This site on a two-component response regulator posed a mixed chemical problem: acidic side chains sat among hydrophobic ones on a largely helical surface. A nanobody had to cover the greasy groups without leaving the carboxylates short of polar partners. All structures and binding outcomes here were computational predictions, and none came from an assay.

Target: MRSKLLIVEGNQDIAGILADYFEVQGAEVDFATNGELGFKLALESNFDAIILDLMLPKMDGLSVAKELRKQGCTTPILMLTALDDKQDLLNGFESGADDYLAKPFDLDVLNARISALIKRQQGRRSLRHIKIRQPRVKHG

Starting nanobody: QVQLVESGGGLVRTGGSLRLSCAASGSINYSYLTKWYRQAPGLQREWIATIYFGRRKEYASSVEGRFTGSRENEETVYLYLNNLEPEDTAVYYCEVVDVSSDTSYWGQGTQVTVSS

Structure prediction before any mutation:
């Protein structure tokens, strides 16, 4: 079973590290460099989870989460946030995010949290075959 | 703390090939990435490749198809330079980035000279 993940992250190094890590784990990974693209991709495809950075160009992560929930999207969302941004952590739970993780973070901890979110969602739904998608890698 | 040494530079004719090495003295894992840059005389340093710890690799359009990066092990990354041209003449640098701490480590550079 291959999980499908959406990574919404404006920092290319962080996005690349996340993509590299989860692809080695066997996940299908798509990514967006800004909130508007992330919102669009999340609605156009079925993802098992979304890793969503709070600080995004064009449309911030709180707005993305809120708008996704308004559109009826129930995909698990893990919010990445700055360690010292307590107000953003609190707003993350109000936005419809399912979990959060402060930067800096351990990749194995992130994986464990994402896996738990996916398992909780699968327990509420019928199990289905997960489509295999090629990750979209951008140069540069 | 990571210390880096680049090596493998030298003088080569147009159309030739070289293998550059970036050797790190430290614990490298999935939170790290290795970037290659080059700097020709009088020009700004140019990013040319990113080699991740796992399988992912990224290249600048100027070198894609000619340069190939690979990780040998936890310490060493290679950059294979093929079909070299005089405009590839530069000092080549590697940078190791610990993304979890936003910390960068740089090597001293290795000279590549491509003769006509």
């Amino acid at each position: 079973m291959r999980s499908k993940l959406l990574i919404v992250e404006g920092n290319q190094d962080i996005a690349g590290i996340l993509a590299d890590y989860f692809e080695v784990q066997g996940a299908e990974v798509d990514f967006a460099t800004n909130g508007e693209l992330g919102f669009k991709l999340a609605l156009e495809s079925n993802f098992d989870a979304i890793i969503l950075d709070l600080m995004l160009p064009k449309m911030d992560g709180l707005s993305v989460a809120k708008e996704l929930r308004k559109q009826g999207c129930t995909t698990p969302i893990l919010m990445l946030t700055a360690l010292d941004d307590k107000q953003d952590l609190l707003n993350g739970f109000e936005s419809g995010a399912d979990d959060y993780l402060a930067k800096p973070f351990d990749l194995d901890v992130l994986n464990a949290r994402i896996s738990a979110l996916i398992k909780r969602q699968q327990g509420r739904r019928s199990l289905r075959h997960i489509k295999i998608r090629q990750p979209r890698v951008k140069h540069g | 703390q990571v210390q880096l040494v680049e090596s493998g530079g030298g003088l080569v004719r147009t159309g030739g090939s070289l293998r550059l090495s970036c050797a790190a003295s430290g614990s490298i894992n999935y939170s790290y990435l290795t970037k290659w840059y080059r700097q020709a005389p009088g020009l700004q340093r140019e990013w040319i490749a990113t080699i991740y710890f796992g399988r992912r690799k990224e290249y600048a359009s100027s070198v894609e198809g000619r340069f190939t990066g690979s990780r040998e092990n936890e310490e060493t990354v290679y950059l294979y330079l093929n079909n070299l041209e005089p405009e590839d003449t530069a000092v080549y640098y590697c940078e190791v980035v610990d993304v979890s701490s936003d910390t960068s480590y740089w090597g001293q550079g290795t000279q590549v000279t491509v003769s006509s």

Numbering ran sequentially along each chain, not by an antibody scheme. Initially, the binder's CDR2 loop gathered around target Asp20, while its Lys35 and Arg56 formed salt bridges with target Asp13 and Glu23, respectively. All three CDRs touched target Ile17.

## Mutant 1

With Ser31Thr, Glu58Met and Ser100Trp, the starting design was predicted to be roughly matched as a binder, and it remained the running best. In CDR3, Trp100 lay against target Lys103, Pro104 and Phe105, where serine had hardly reached. Neither Thr31 nor Met58 held a contact, and binder Tyr30 left target Val24. Covering more surface did not guarantee a gain.

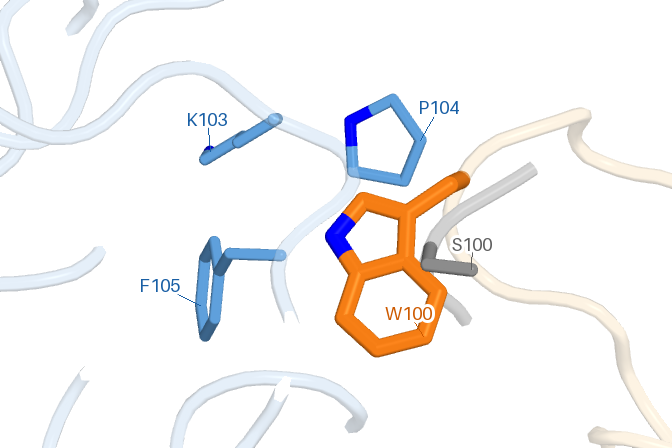
Ser100Trp, with the old binder overlaid on the new pose, the old side chain gray, the new one orange, and target Lys103, Pro104 and Phe105 blue. In every panel, a dashed line is a polar contact in that particular model; the text counts only contacts that most of the models share.

## Mutant 2

In silico, Ser31Leu, Gly54Leu and Asp102Asn raised affinity, and all were carried forward. Leu54 kept glycine's backbone hydrogen bond to target Asp20 and added packing against target Asp20, Tyr21 and Val24. Binder Leu31 and Tyr30 settled on target Leu107, and the Phe53 backbone gained a bond to target Asp20. Asn102 made no lasting contact. Hydrophobic burial probably helped, although neither leucine was tested alone.

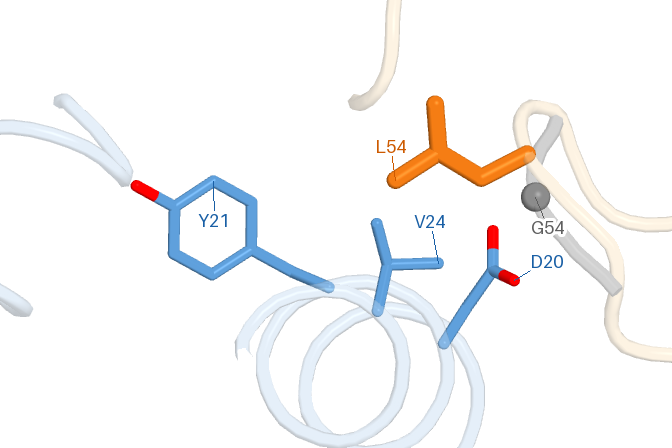
Gly54Leu beside target Asp20, Tyr21 and Val24.

## Mutant 3

The Tyr52His, Leu54His mutant was predicted to be strongly affinity-lowering. His52 lost target Ile17, and His54 lost target Tyr21. Although His54 added a hydrogen bond to target Asp20, the Phe53 backbone lost its own. Polar imidazoles seemed poor covers for this partly greasy helix.

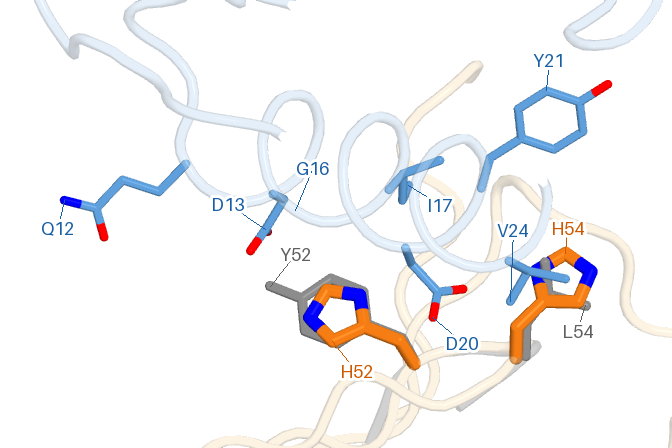
Leu54His and Tyr52His near target Ile17, Asp20, Tyr21 and Val24.

## Mutant 4

Against Tyr30Ser, Leu54Gly and Asn102Asp, the running best remained by far the better predicted binder. The changes removed the Tyr30 ring, which had met target Leu107, and the Leu54 side chain, which had covered target Tyr21 and Val24. No reliable pose emerged, so lost packing was only a plausible explanation.

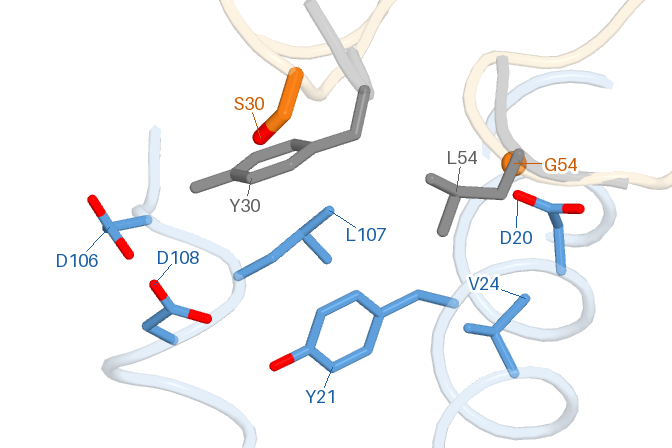
Leu54Gly and Tyr30Ser with target Tyr21, Val24, Asp106 and Leu107.

## Mutant 5

Ile28Leu and Tyr30Pro raised computed affinity, giving a new running best. In CDR1, position 28 had no stable contact before or after. Pro30 gave up tyrosine's hydrogen bond to target Asp106 and only grazed target Ile17 and Leu107. The contacts did not explain the gain, though proline's restricted backbone may have favored a useful loop shape.

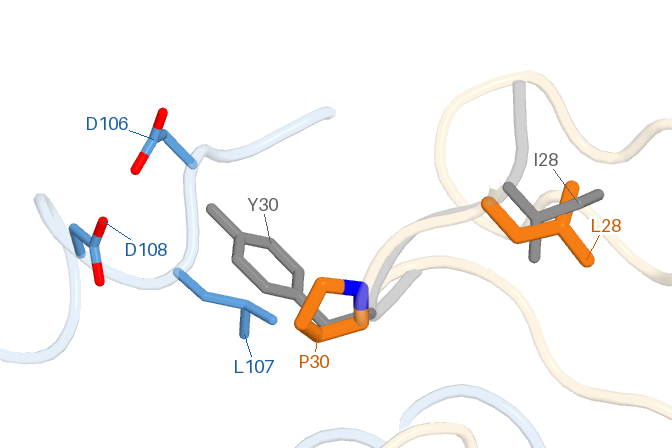
Tyr30Pro and Ile28Leu with target Asp106, Leu107 and Asp108.

## Mutant 6

The combination of Leu31Ser, Leu33Ala, Val99Ile and Ser101Arg was modelled as affinity-enhancing and became the running best. In CDR3, Ile99 kept target Ile14 and Ile17 and exchanged target Asp13 for Phe105, plausibly a better neighbor for a hydrocarbon. Ala33 kept target Ile17 but left Asp13, against which binder Lys35 and Val97 now packed. Ser31 still met target Leu107, and Arg101 brushed target Pro104. No single change could be credited.

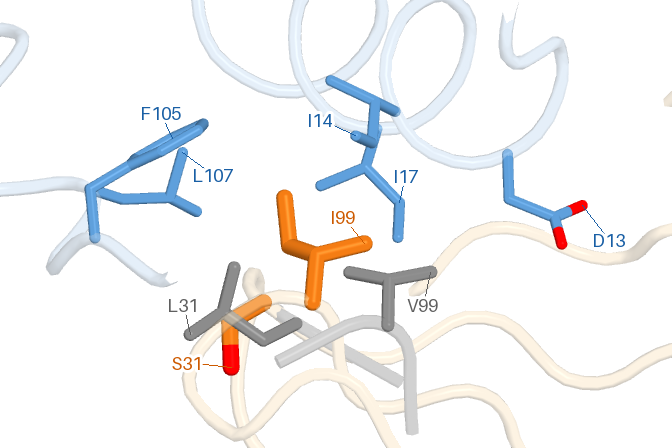
Val99Ile and Leu31Ser near target Ile14, Ile17, Phe105 and Leu107.

## Mutant 7

Had Tyr32Arg, Tyr52Ser, Leu54Gln and Arg56Lys gone ahead, predicted binding would have fallen far below the running best. The mutant could not be placed with confidence. Three changes replaced CDR2 side chains that had packed along the target helix between Gly16 and Val24, so the loop may have lost its seat.

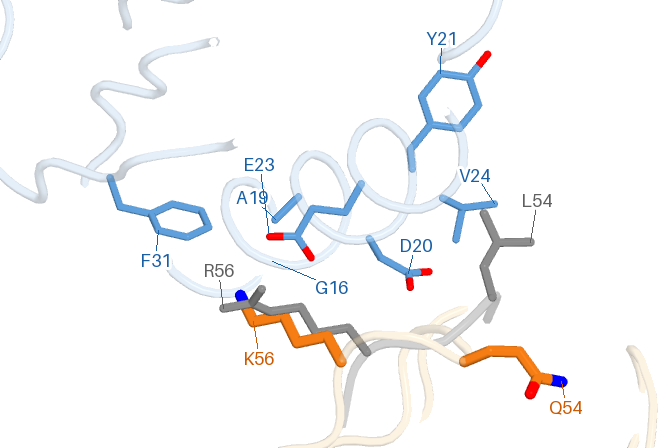
Arg56Lys and Leu54Gln, overlaid on the earlier design's pose, with target Asp20, Tyr21, Glu23 and Val24.

## Mutant 8

In silico, Pro30Val, Leu54Met and Ser100Val lowered affinity. Val30 gained packing with target Tyr21 and Leu107, but Met54 lost target Tyr21, and Val100 remained peripheral. Binder Ser31 and Ile99 also slipped off target Leu107 and Phe105, respectively. The scattered losses apparently outweighed the local gain.

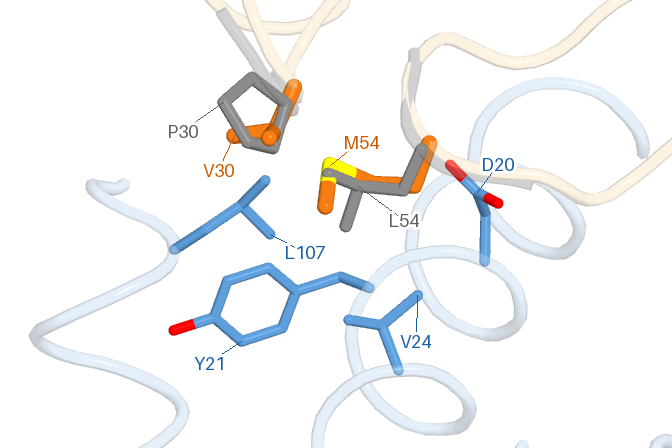
Leu54Met and Pro30Val beside target Asp20, Tyr21, Val24 and Leu107.

## Mutant 9

The mutant carrying Ser31Ala, Tyr52Ser and Phe53Met was predicted to be sharply affinity-lowering. It gave no trustworthy pose. Serine was presumably too small to replace the Tyr52 ring over target Gly16, Ile17 and Asp20. That reading fitted mutants 3 and 7, although none of the three isolated position 52.

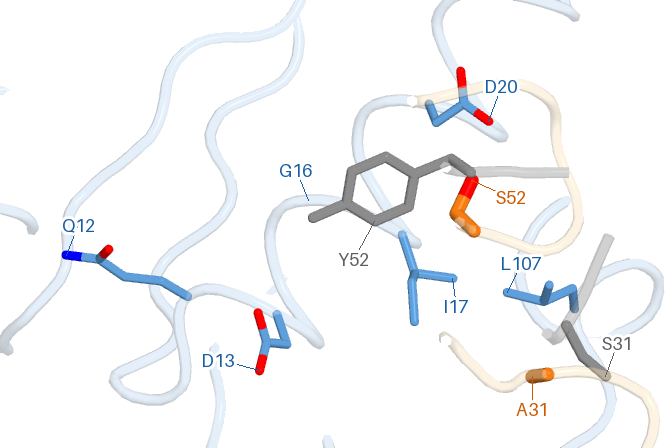
Tyr52Ser and Ser31Ala with target Gly16, Ile17, Asp20 and Leu107.

## Mutant 10

Set against Ser31Trp and Arg56Lys, the running best was expected to bind much better. Trp31 added contact with target Tyr21. Lys56 kept the backbone bond to target Asp20 but lost arginine's salt bridge to target Glu23 and its contact with target Phe31. Charge alone may not have replaced arginine's reach and flat guanidinium group, though the bulky tryptophan could also have contributed.

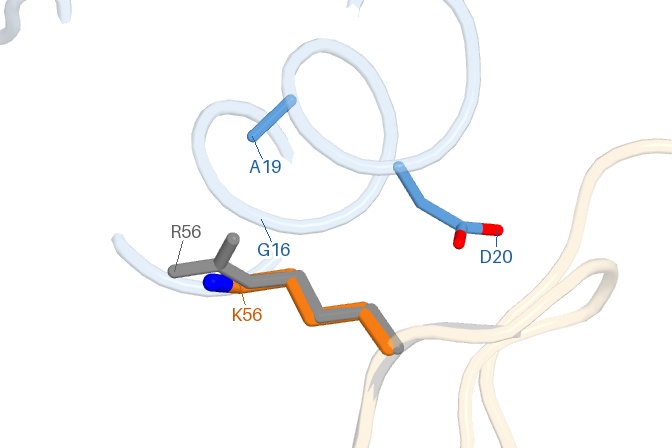
Arg56Lys, with the old binder overlaid on the new pose, near target Gly16, Ala19 and Asp20.

## Mutant 11

Ala33Val, Arg56Tyr and Val97Arg greatly lowered computed affinity. Val33 still met target Ile17, and Arg97 gained a salt bridge to target Asp13. However, Tyr56 lost target Phe31 and offered target Glu23 a hydrogen bond in place of an ion pair, while binder Phe53 released target Asp20. The new salt bridge seemingly could not offset a disturbed CDR2.

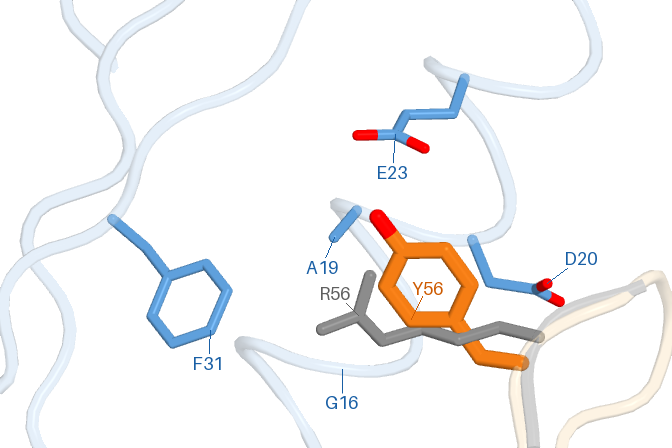
Arg56Tyr beside target Ala19, Asp20, Glu23 and Phe31.

## Mutant 12

Together, Pro30Trp, Phe53His, Arg55His and Arg56Tyr were modelled as severely affinity-lowering. Binder positions 53, 55 and 56 had all made backbone bonds to target Asp20, but without a dependable pose their fate was unknown. Removing two positive charges beside an acidic surface may have hurt.

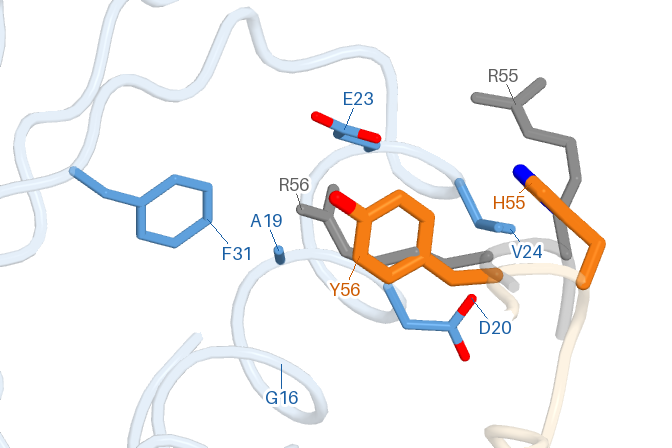
Arg56Tyr and Arg55His with target Asp20, Glu23, Val24 and Phe31.

## Mutant 13

Had Ser31Tyr, Ala33Pro and Arg55His been adopted, predicted binding would have been far weaker. Tyr31 spread onto target Asp20, Tyr21 and Val24, and Pro33 kept target Ile17. Binder Arg56 gained a salt bridge to target Asp20, but His55 lost its backbone bond there, and Tyr52 came off target Ile17 and Asp20. The large CDR1 ring may have competed with CDR2 for space.

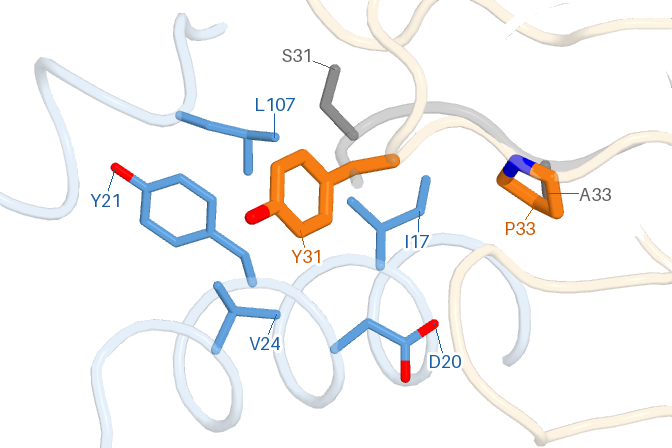
Ser31Tyr and Ala33Pro, with the old binder overlaid on the new pose, near target Ile17, Asp20, Tyr21 and Val24.

## Mutant 14

In silico, Arg55Val and Arg101Tyr lowered affinity. Val55 kept the backbone bond to target Asp20 and reached target Val24, while Tyr101, like arginine, only skimmed target Pro104. Elsewhere, binder Ser31 lost target Leu107 and Arg56 lost target Phe31. These indirect losses, or the reduced positive charge, may have been responsible.

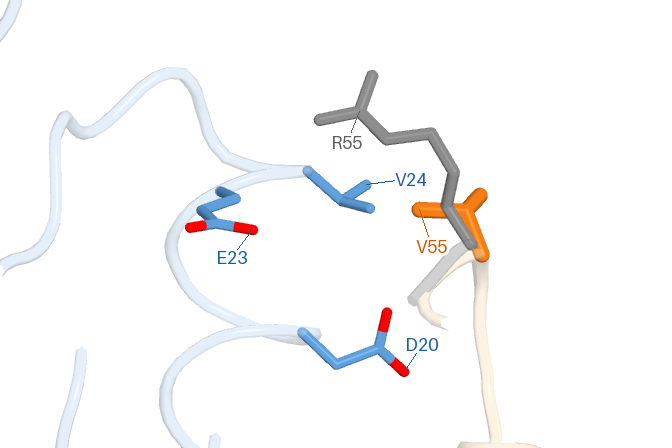
Arg55Val beside target Asp20, Glu23 and Val24.

## Mutant 15

The Tyr32Leu, Lys35Tyr, Ile99Leu mutant was predicted to be strongly affinity-lowering. Positions 32 and 99 kept their partners, but Tyr35 replaced the salt bridge to target Asp13 with a hydrogen bond. Binder Phe53 and Arg56 also lost target Asp20 and Phe31, respectively. The missing ion pair was a likely contributor, though it was not isolated.

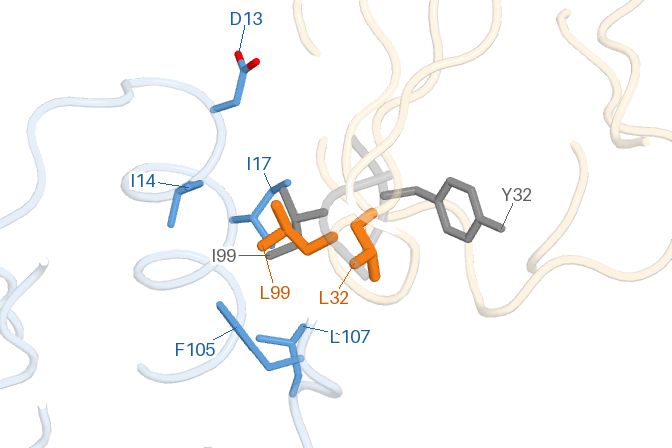
Ile99Leu and Tyr32Leu near target Ile14, Ile17 and Phe105.

## What this target wanted

Mutant 6 was the overall best, with a confidently modelled interface and far better predicted binding than the start. It carried Ile28Leu, Tyr30Pro, Leu33Ala, Gly54Leu, Val99Ile, Ser101Arg and Asp102Asn, with position 31 back at serine.

Final nanobody: QVQLVESGGGLVRTGGSLRLSCAASGSLNPSYATKWYRQAPGLQREWIATIYFLRRKEYASSVEGRFTGSRENEETVYLYLNNLEPEDTAVYYCEVVDISRNTSYWGQGTQVTVSS

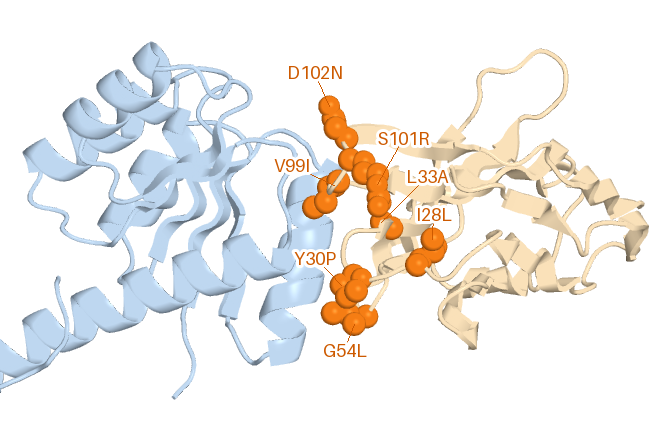
The final complex, with the target pale blue, the binder pale orange and side chains that differ from the start as orange spheres.

The predictions favored a CDR2 whose backbone at positions 53 to 56 hydrogen-bonded to target Asp20. Around that anchor, they favored a large aromatic ring at 52 over target Gly16 and Ile17, and a leucine at 54 against target Tyr21 and Val24. Positive side chains answered the flanking acids, with Lys35 meeting target Asp13 and Arg56 meeting target Glu23. A branched hydrophobe, Ile99, covered target Ile14, Ile17 and Phe105, Val97 rested on target Asp13, and compact residues sufficed at binder positions 30, 31 and 33.

The predictions disfavored mutants that shrank Tyr52, made position 54 polar, put a bulky aromatic at 31, or replaced Lys35, Arg55 or Arg56. Because changes always came in groups, each preference remained an inference. Across the series, added contacts did not improve predicted binding when CDR2 lost part of its hold.